The target is prefoldin subunit 2: MATPRPSNQELVQTVRSLREEIRTLDAKASQLDRDLEEYGVVMDTLKKAEPDRKCFRLVGGVLVGRTVKEILPGLEQQRSNIDEVLKSLASHYQKKSVELQEYQQKWNIKITTAPS

The starting binder is a nanobody, numbered sequentially along its chain: QVQLVESGGGSVQAGGSLRLSCVASGDISSISTMGWFRQAPGKEREGVAALRTAAGIVYYADSVKGRFTVSLDNAKNTVYLQMNSLKPEDTALYYCAARKYYRSSSDPYSDFDYWGQGTQVTVSA

This is the structural model for those sequences.
Amino acid sequence: MATPRPSNQELVQTVRSLREEIRTLDAKASQLDRDLEEYGVVMDTLKKAEPDRKCFRLVGGVLVGRTVKEILPGLEQQRSNIDEVLKSLASHYQKKSVELQEYQQKWNIKITTAPS
Amino acid sequence: QVQLVESGGGSVQAGGSLRLSCVASGDISSISTMGWFRQAPGKEREGVAALRTAAGIVYYADSVKGRFTVSLDNAKNTVYLQMNSLKPEDTALYYCAARKYYRSSSDPYSDFDYWGQGTQVTVSA
């Protein structure tokens, strides 16, 4: 019926583990959000350029010249891919946050934050 | 629906300290971030501190780093702002705010959904 209260060591270990997972998700999402901002800036710049203007990029270690109109679709696809990963990370973060919150409520665990 | 109630404001002389409290109630299980904001007369509202509640990460505005500290009492659903070494420039109406659901952002002070009514902090020279 009711589970016995875990030891204090088990409680600390579980909270620490969940928080570590949450912090990892937050860090990855924050980096990808910065990448999205960079893609937006690059794409806005390219959209103002002449479509036939040449740009150079690395493709499999080889420097290749492409026109602006040839590059933009690939950048838009990559931006879309990053946005999808961000949505997945946000969903996973939310699930883990609820899991942590429910664990802390179940066992009456007090959380404190350190000063920065 | 989330309701936020601030308390602890008041008047102090420069160099003094105050502790603000914000009690959250309602559907609080979905809160991802708690924040403190302030607005001085004639100025735009600015973020002071933000706490990612699940991760335990705190962000501070540069103007308050080293003087202000955020803490959370999860059992009371209360977030605190300890304000030390207060300056007249800290005079403002201080707001507690909350953001539901996680969304990453390079700006820790964006997209807050719920706001308290504010508590006045006045620091005399």

All structures and changes in binding described here are predictions, not measurements.

The first trial, Leu51Phe/Ala55Asp in CDR2, ranks level with the starting design, which remains the parent. Phe51 extends leucine's contact with target Thr113 to Thr112. Asp55 keeps the backbone hydrogen bond to target Arg23 and adds a salt bridge to it. However, the pose shifts, and hydrogen bonds from binder Asn74 to target Gln104 and from binder Ser106 to target Glu37 disappear, so gains and losses may cancel.

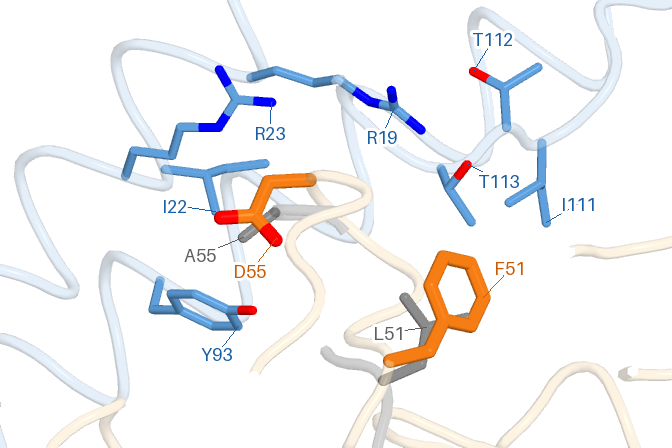
Leu51Phe/Ala55Asp near target Arg23, Thr112 and Thr113, with old side chains in gray, new ones in orange and target residues in blue. These views use one predicted model apiece and draw its polar contacts as dashes; some don't hold up in repeat predictions, and the text doesn't count them.

Arg52Gln/Tyr102Pro ranks far worse and leaves the binder without a reliable placement. In the parent, both residues engage target Asp26, Arg52 through a salt bridge and Tyr102, in CDR3, through a hydrogen bond. Glutamine lacks the charge, while proline lacks the hydroxyl and constrains the backbone. Either mutation could be responsible.

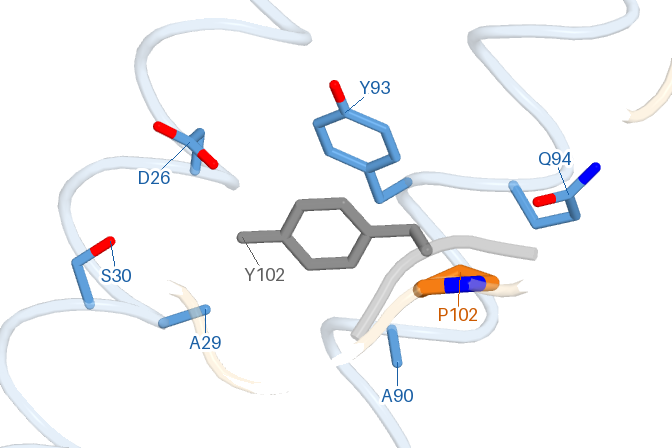
Tyr102Pro laid onto the parent's pose, beside target Asp26, Ala29, Ala90 and Tyr93.

The CDR3 pair Tyr102Gly/Ser106Ala also ranks much worse, with no dependable pose. Glycine removes the ring that lies against target Ala29, Ala90 and Tyr93, and may loosen the loop. Alanine cannot make serine's side-chain hydrogen bond to target Glu37, although that bond also disappears in the first trial without a net penalty.

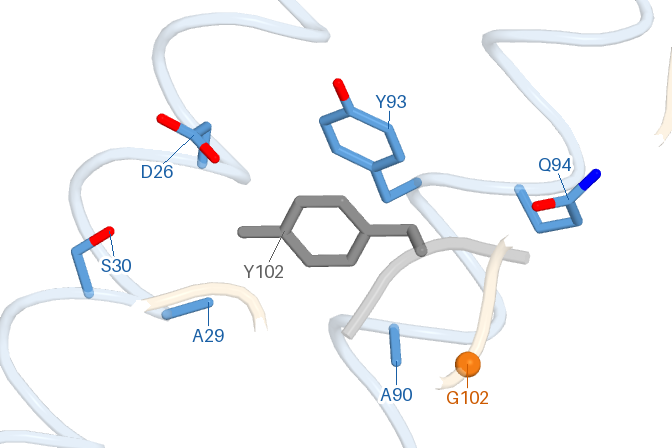
Tyr102Gly superimposed on the parent's pose, with target Ala29, Ala90, Tyr93 and Gln94.

With Ala54Gly/Tyr59Pro in CDR2, the design ranks far worse and its position on the target is uncertain. Binder Ala54 normally rests against target Ile22 and Ser97, and glycine gives up its methyl group. Binder Tyr59 has no consistent target contact, so any harm from proline more likely comes from disturbing the nanobody's own backbone.

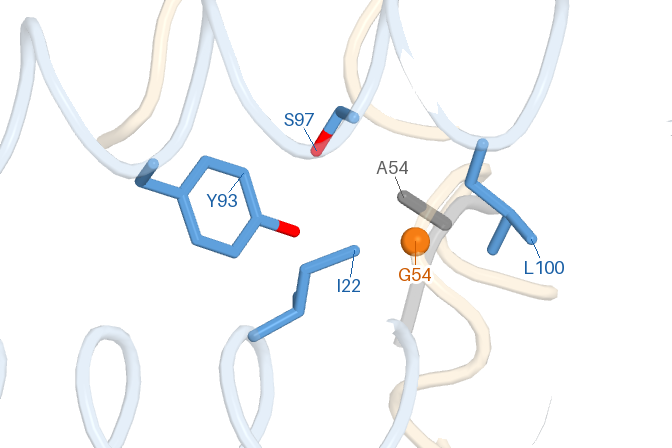
Ala54Gly among target Ile22, Tyr93, Ser97 and Leu100.

Val58Asn/Ser106Tyr ranks worse by a wide margin, and no trustworthy complex emerges. In the parent, Val58 only grazes target Thr113, Ala114 and Ser116, while Ser106 hydrogen-bonds to target Asp33 and Glu37. A tyrosine may be too large beside that helix, and asparagine may suit the CDR2 backbone less well than valine.

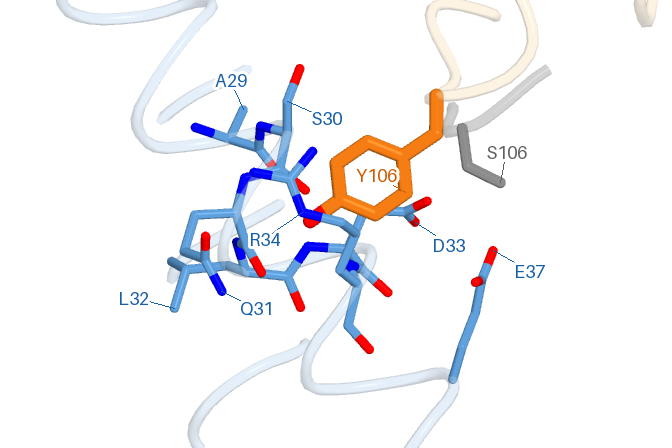
Ser106Tyr placed in the parent's pose, alongside target Ser30, Asp33, Arg34 and Glu37.

The next trial, Tyr102Gly/Ser104Arg, ranks far worse. The binder again loses the ring at 102, and a long, charged side chain replaces the serine that hydrogen-bonds to the backbone of target Ala29. The pose is too uncertain to show new contacts. Both Gly102 variants fare badly, which casts suspicion on glycine, but each carries a second mutation.

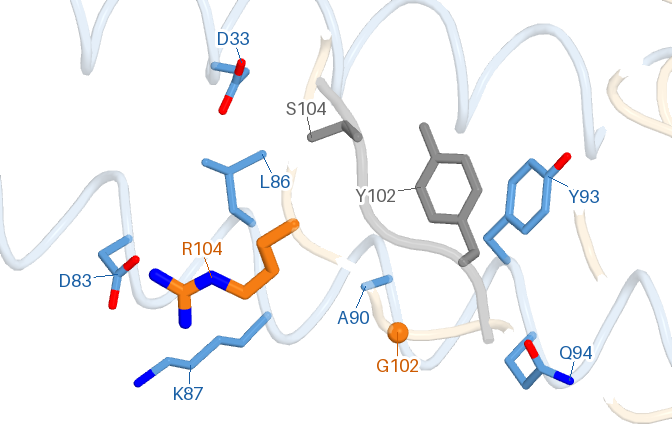
Tyr102Gly/Ser104Arg overlaid on the parent's pose, near target Asp33, Asp83, Leu86 and Tyr93.

Ile57Tyr/Ser106His likewise ranks much worse and cannot be placed with confidence. The parent's Ile57 makes only light contact with target Arg23 and Asp26, and histidine puts a ring where serine meets target Asp33 and Glu37. Alanine, tyrosine and histidine at 106 have each accompanied a large drop, suggesting a preference for a small polar residue, though none is tested alone.

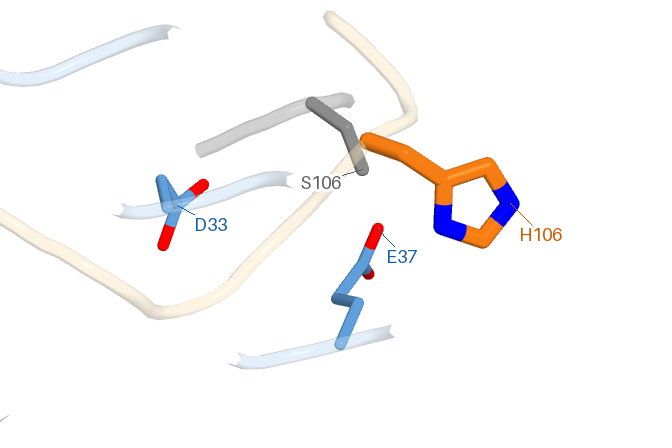
Ser106His next to target Asp33 and Glu37.

Ser29Leu/Ser105Arg ranks better and becomes the parent. In CDR1, Leu29 settles against target Gln101, which serine scarcely reaches. In CDR3, Arg105 still only brushes target Asp33, although their charges are complementary. Elsewhere, binder Gly56 and Val58 gain backbone hydrogen bonds with Ala114 in the target's C-terminal tail, while the bonds to target Gln104 and Glu37 are lost. The improvement may reflect added packing, charge attraction or the tail pairing.

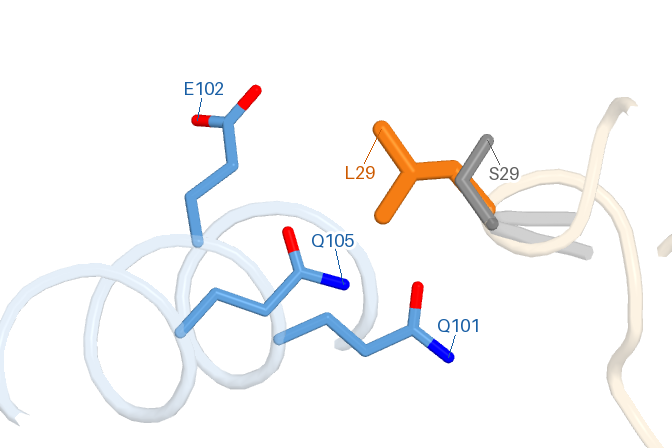
Ser29Leu beside target Gln101, Glu102 and Gln105.

On this new parent, Ala54Tyr/Gly56Thr ranks far worse, with no well-defined pose. Both mutations enlarge small CDR2 residues that lie close to the target: the Ala54 backbone bonds to target Arg19, and that of Gly56 to target Ala114. Tyrosine may not fit against target Ile22 and Ser97, and the branched threonine may resist a conformation that glycine adopts easily.

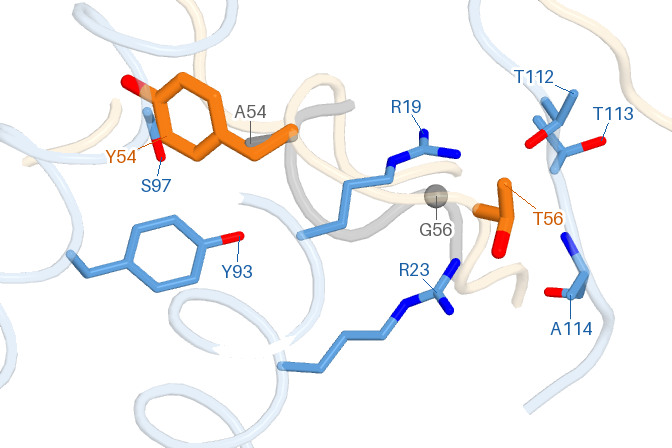
Ala54Tyr/Gly56Thr laid onto the parent's pose, with target Arg19, Arg23, Ser97 and Ala114.

Gly56Asn/Tyr102Trp ranks worse. Asn56 contacts target Arg19 and Arg23 in place of Ala114, and binder Val58 loses its backbone bonds to target Ala114 and Ser116. Trp102 still lies against target Ala29 and Tyr93, but lacks tyrosine's hydrogen bond to Asp26 and its contact with Ala90. The new contacts, including a restored bond from binder Asn74 to target Gln104, apparently do not compensate.

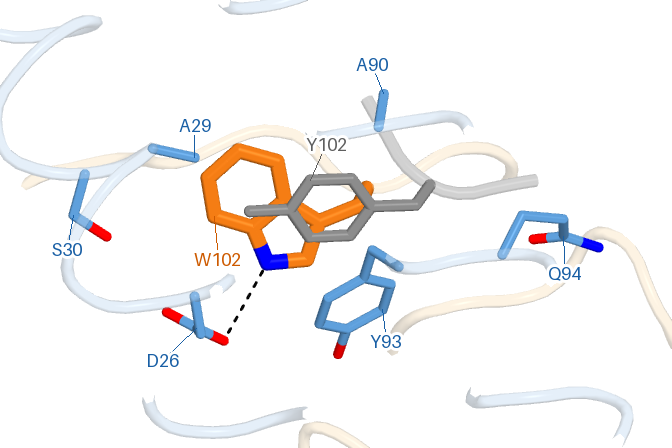
Tyr102Trp among target Asp26, Ala29, Ala90 and Tyr93.

Leu51Phe/Ser104Tyr leaves the ranking essentially unchanged and is not carried forward. Where Ser104 has only marginal contacts in this parent, Tyr104 lies along target Ala29, Ser30 and Asp33 and hydrogen-bonds to Ser30. Phe51, however, loses leucine's contact with target Thr113, and the backbone pairing of binder Gly56 and Val58 with the tail is lost. A gain on the helix plausibly offsets a loss at the tail.

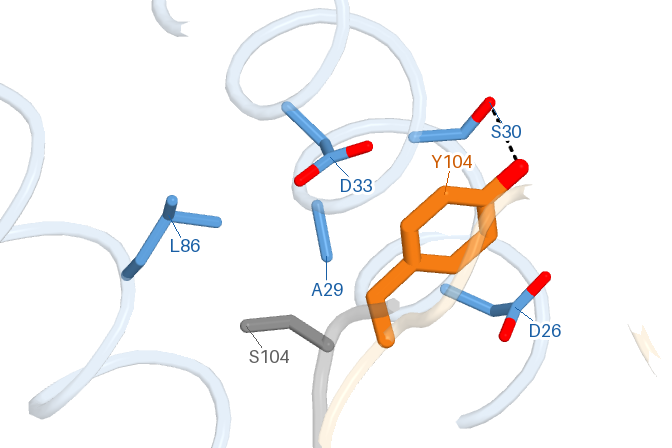
Ser104Tyr with target Ala29, Ser30, Asp33 and Leu86.

Leu29Tyr/Tyr102Leu ranks far worse than the parent. Binder Tyr29 spreads across target Val98, Gln101 and Glu102 and hydrogen-bonds to Gln105. Binder Leu102 keeps the nonpolar contacts with target Ala29, Ala90 and Tyr93 but loses the bond to Asp26, and the tail pairing again disappears. With gains as well as losses, the contacts do not readily explain so large a drop.

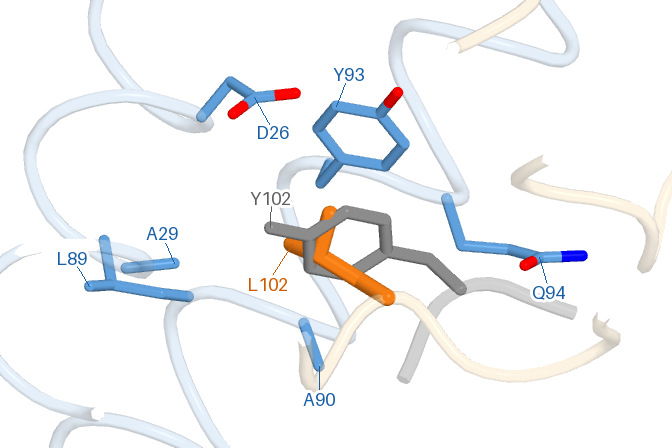
Tyr102Leu near target Asp26, Ala29, Ala90 and Tyr93.

For Ile57Trp/Arg105His, the ranking is much worse and the binding mode unresolved. In the parent, Ile57 sits against target Arg23 and Ser116, where tryptophan may be too bulky. Histidine also removes most of the positive charge that position 105 holds near target Asp33. The two effects cannot be separated.

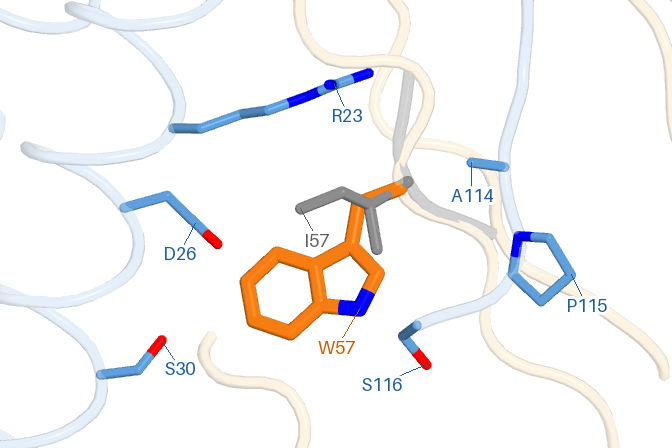
Ile57Trp superimposed on the parent's pose, beside target Arg23, Asp26 and Ser116.

Val58Ile/Arg105Leu also ranks far worse, without a credible pose. Binder Val58 contacts target Thr113 and pairs with the backbone of Ala114 and Ser116, an arrangement that even a slightly larger side chain might disturb. Leucine leaves no charge at 105 to complement target Asp33. Loss of Arg105 is shared with the preceding trial, making it a plausible but unproven cause.

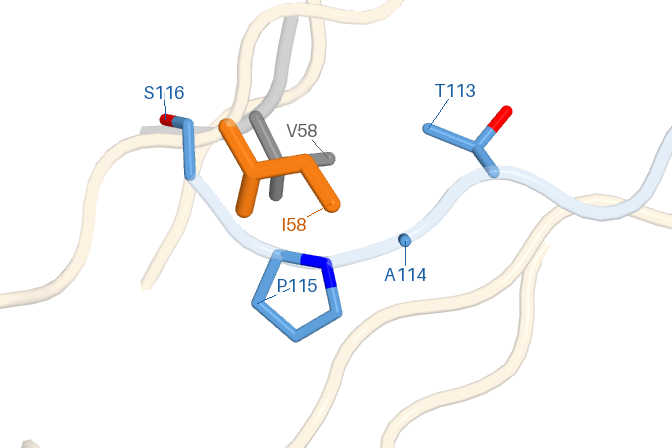
Val58Ile alongside target Thr113, Ala114, Pro115 and Ser116.

Gly56Leu/Tyr102Ala ranks better, and both mutations are carried forward. Leu56 trades the backbone bond with target Ala114 for packing against target Arg19 and Ile111, while Ala102 retains contact only with target Tyr93. Binder Leu51 and Val58 lose their packing with target Thr113, but binder Arg105 now forms a salt bridge with target Asp33, and binder Ser106 rests against the same aspartate. Neither the ring at 102 nor the pairing with Ala114 is therefore indispensable. Alanine may let CDR3 settle differently without the flexibility of glycine, though Leu56 could equally account for the gain.

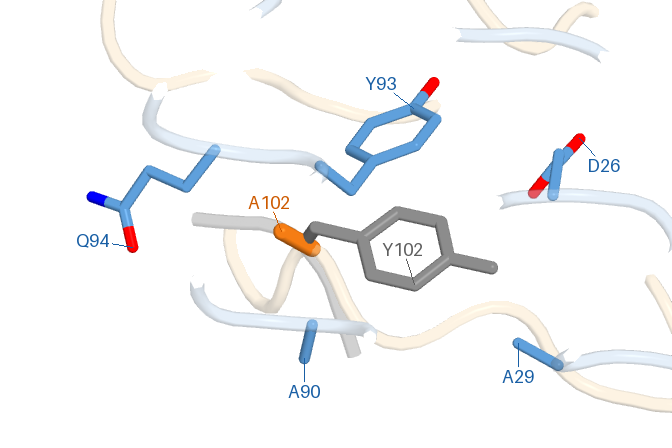
Tyr102Ala with target Asp26, Ala29, Ala90 and Tyr93.

Arg103Ile/Ser104Tyr in CDR3 ranks better than this parent and replaces it. Arg103 forms salt bridges with target Asp33 and Asp83 and contacts Leu86, whereas Ile103 has no persistent partner. Tyr104 keeps serine's hydrogen bond to target Asp26, adds one to that residue's backbone, and extends the packing to target Ser30, Asp33 and Tyr93. Binder Tyr101 also gains a hydrogen bond to target Gln101. The new ring may benefit from room vacated at 102, which would fit the neutral result of Ser104Tyr earlier, although the accompanying mutation differs too.

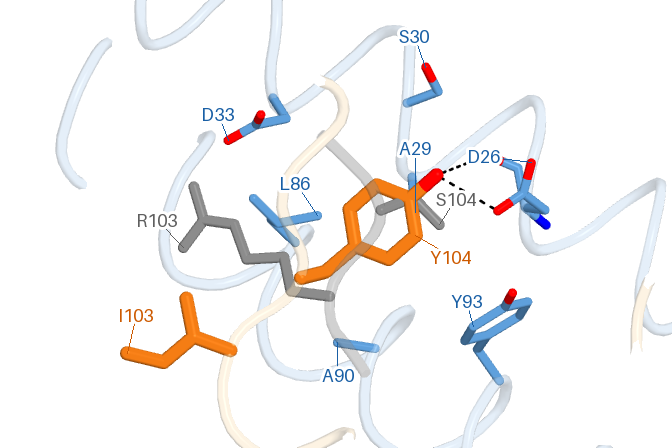
Arg103Ile/Ser104Tyr among target Asp26, Ser30, Asp33, Leu86 and Tyr93.

The best design overall carries Ser29Leu/Gly56Leu/Tyr102Ala/Arg103Ile/Ser104Tyr/Ser105Arg. It ranks far better than the starting nanobody and has a confidently predicted interface.

Its sequence is: QVQLVESGGGSVQAGGSLRLSCVASGDILSISTMGWFRQAPGKEREGVAALRTAALIVYYADSVKGRFTVSLDNAKNTVYLQMNSLKPEDTALYYCAARKYAIYRSDPYSDFDYWGQGTQVTVSA

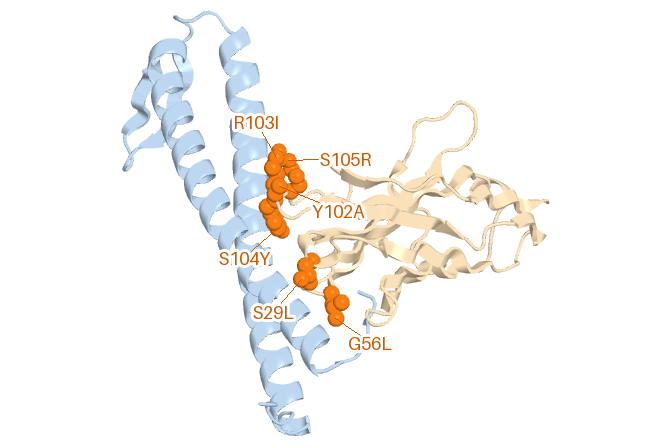
The whole final complex, with the target in pale blue, the binder in pale orange and side chains that differ from the start as orange spheres.

The predictions favor a binder that meets the target's acidic helix face with positive charges and hydroxyl groups. Binder Arg52 pairs with target Asp26, while binder Arg105 and the small, polar Ser106 engage target Asp33. A CDR3 tyrosine that bonds to target Asp26 and covers Ala29 and Tyr93 suits this surface, and the best-ranked arrangement places it at 104, with alanine at 102.

In CDR2, the favored design keeps Ala54 and Ala55, whose backbones bond to target Arg19 and Arg23, and sets nonpolar Leu56 against target Arg19 and Ile111. Binder Leu29 and Tyr101 supply packing and a hydrogen bond at target Gln101. The framework also contributes, with acidic Asp73 pairing with target Lys110 and Asn74 bonding to the neighboring target backbone.

The predictions argue against proline at binder position 59 or 102, glycine at 54 or 102, large aromatic residues at 54 or 57, and replacing Arg52, Arg105 or Ser106. Because every trial pairs two mutations, these preferences remain inferences. Extra contacts at a mutated site do not by themselves improve predicted binding, and need to be weighed against what the rest of the interface loses.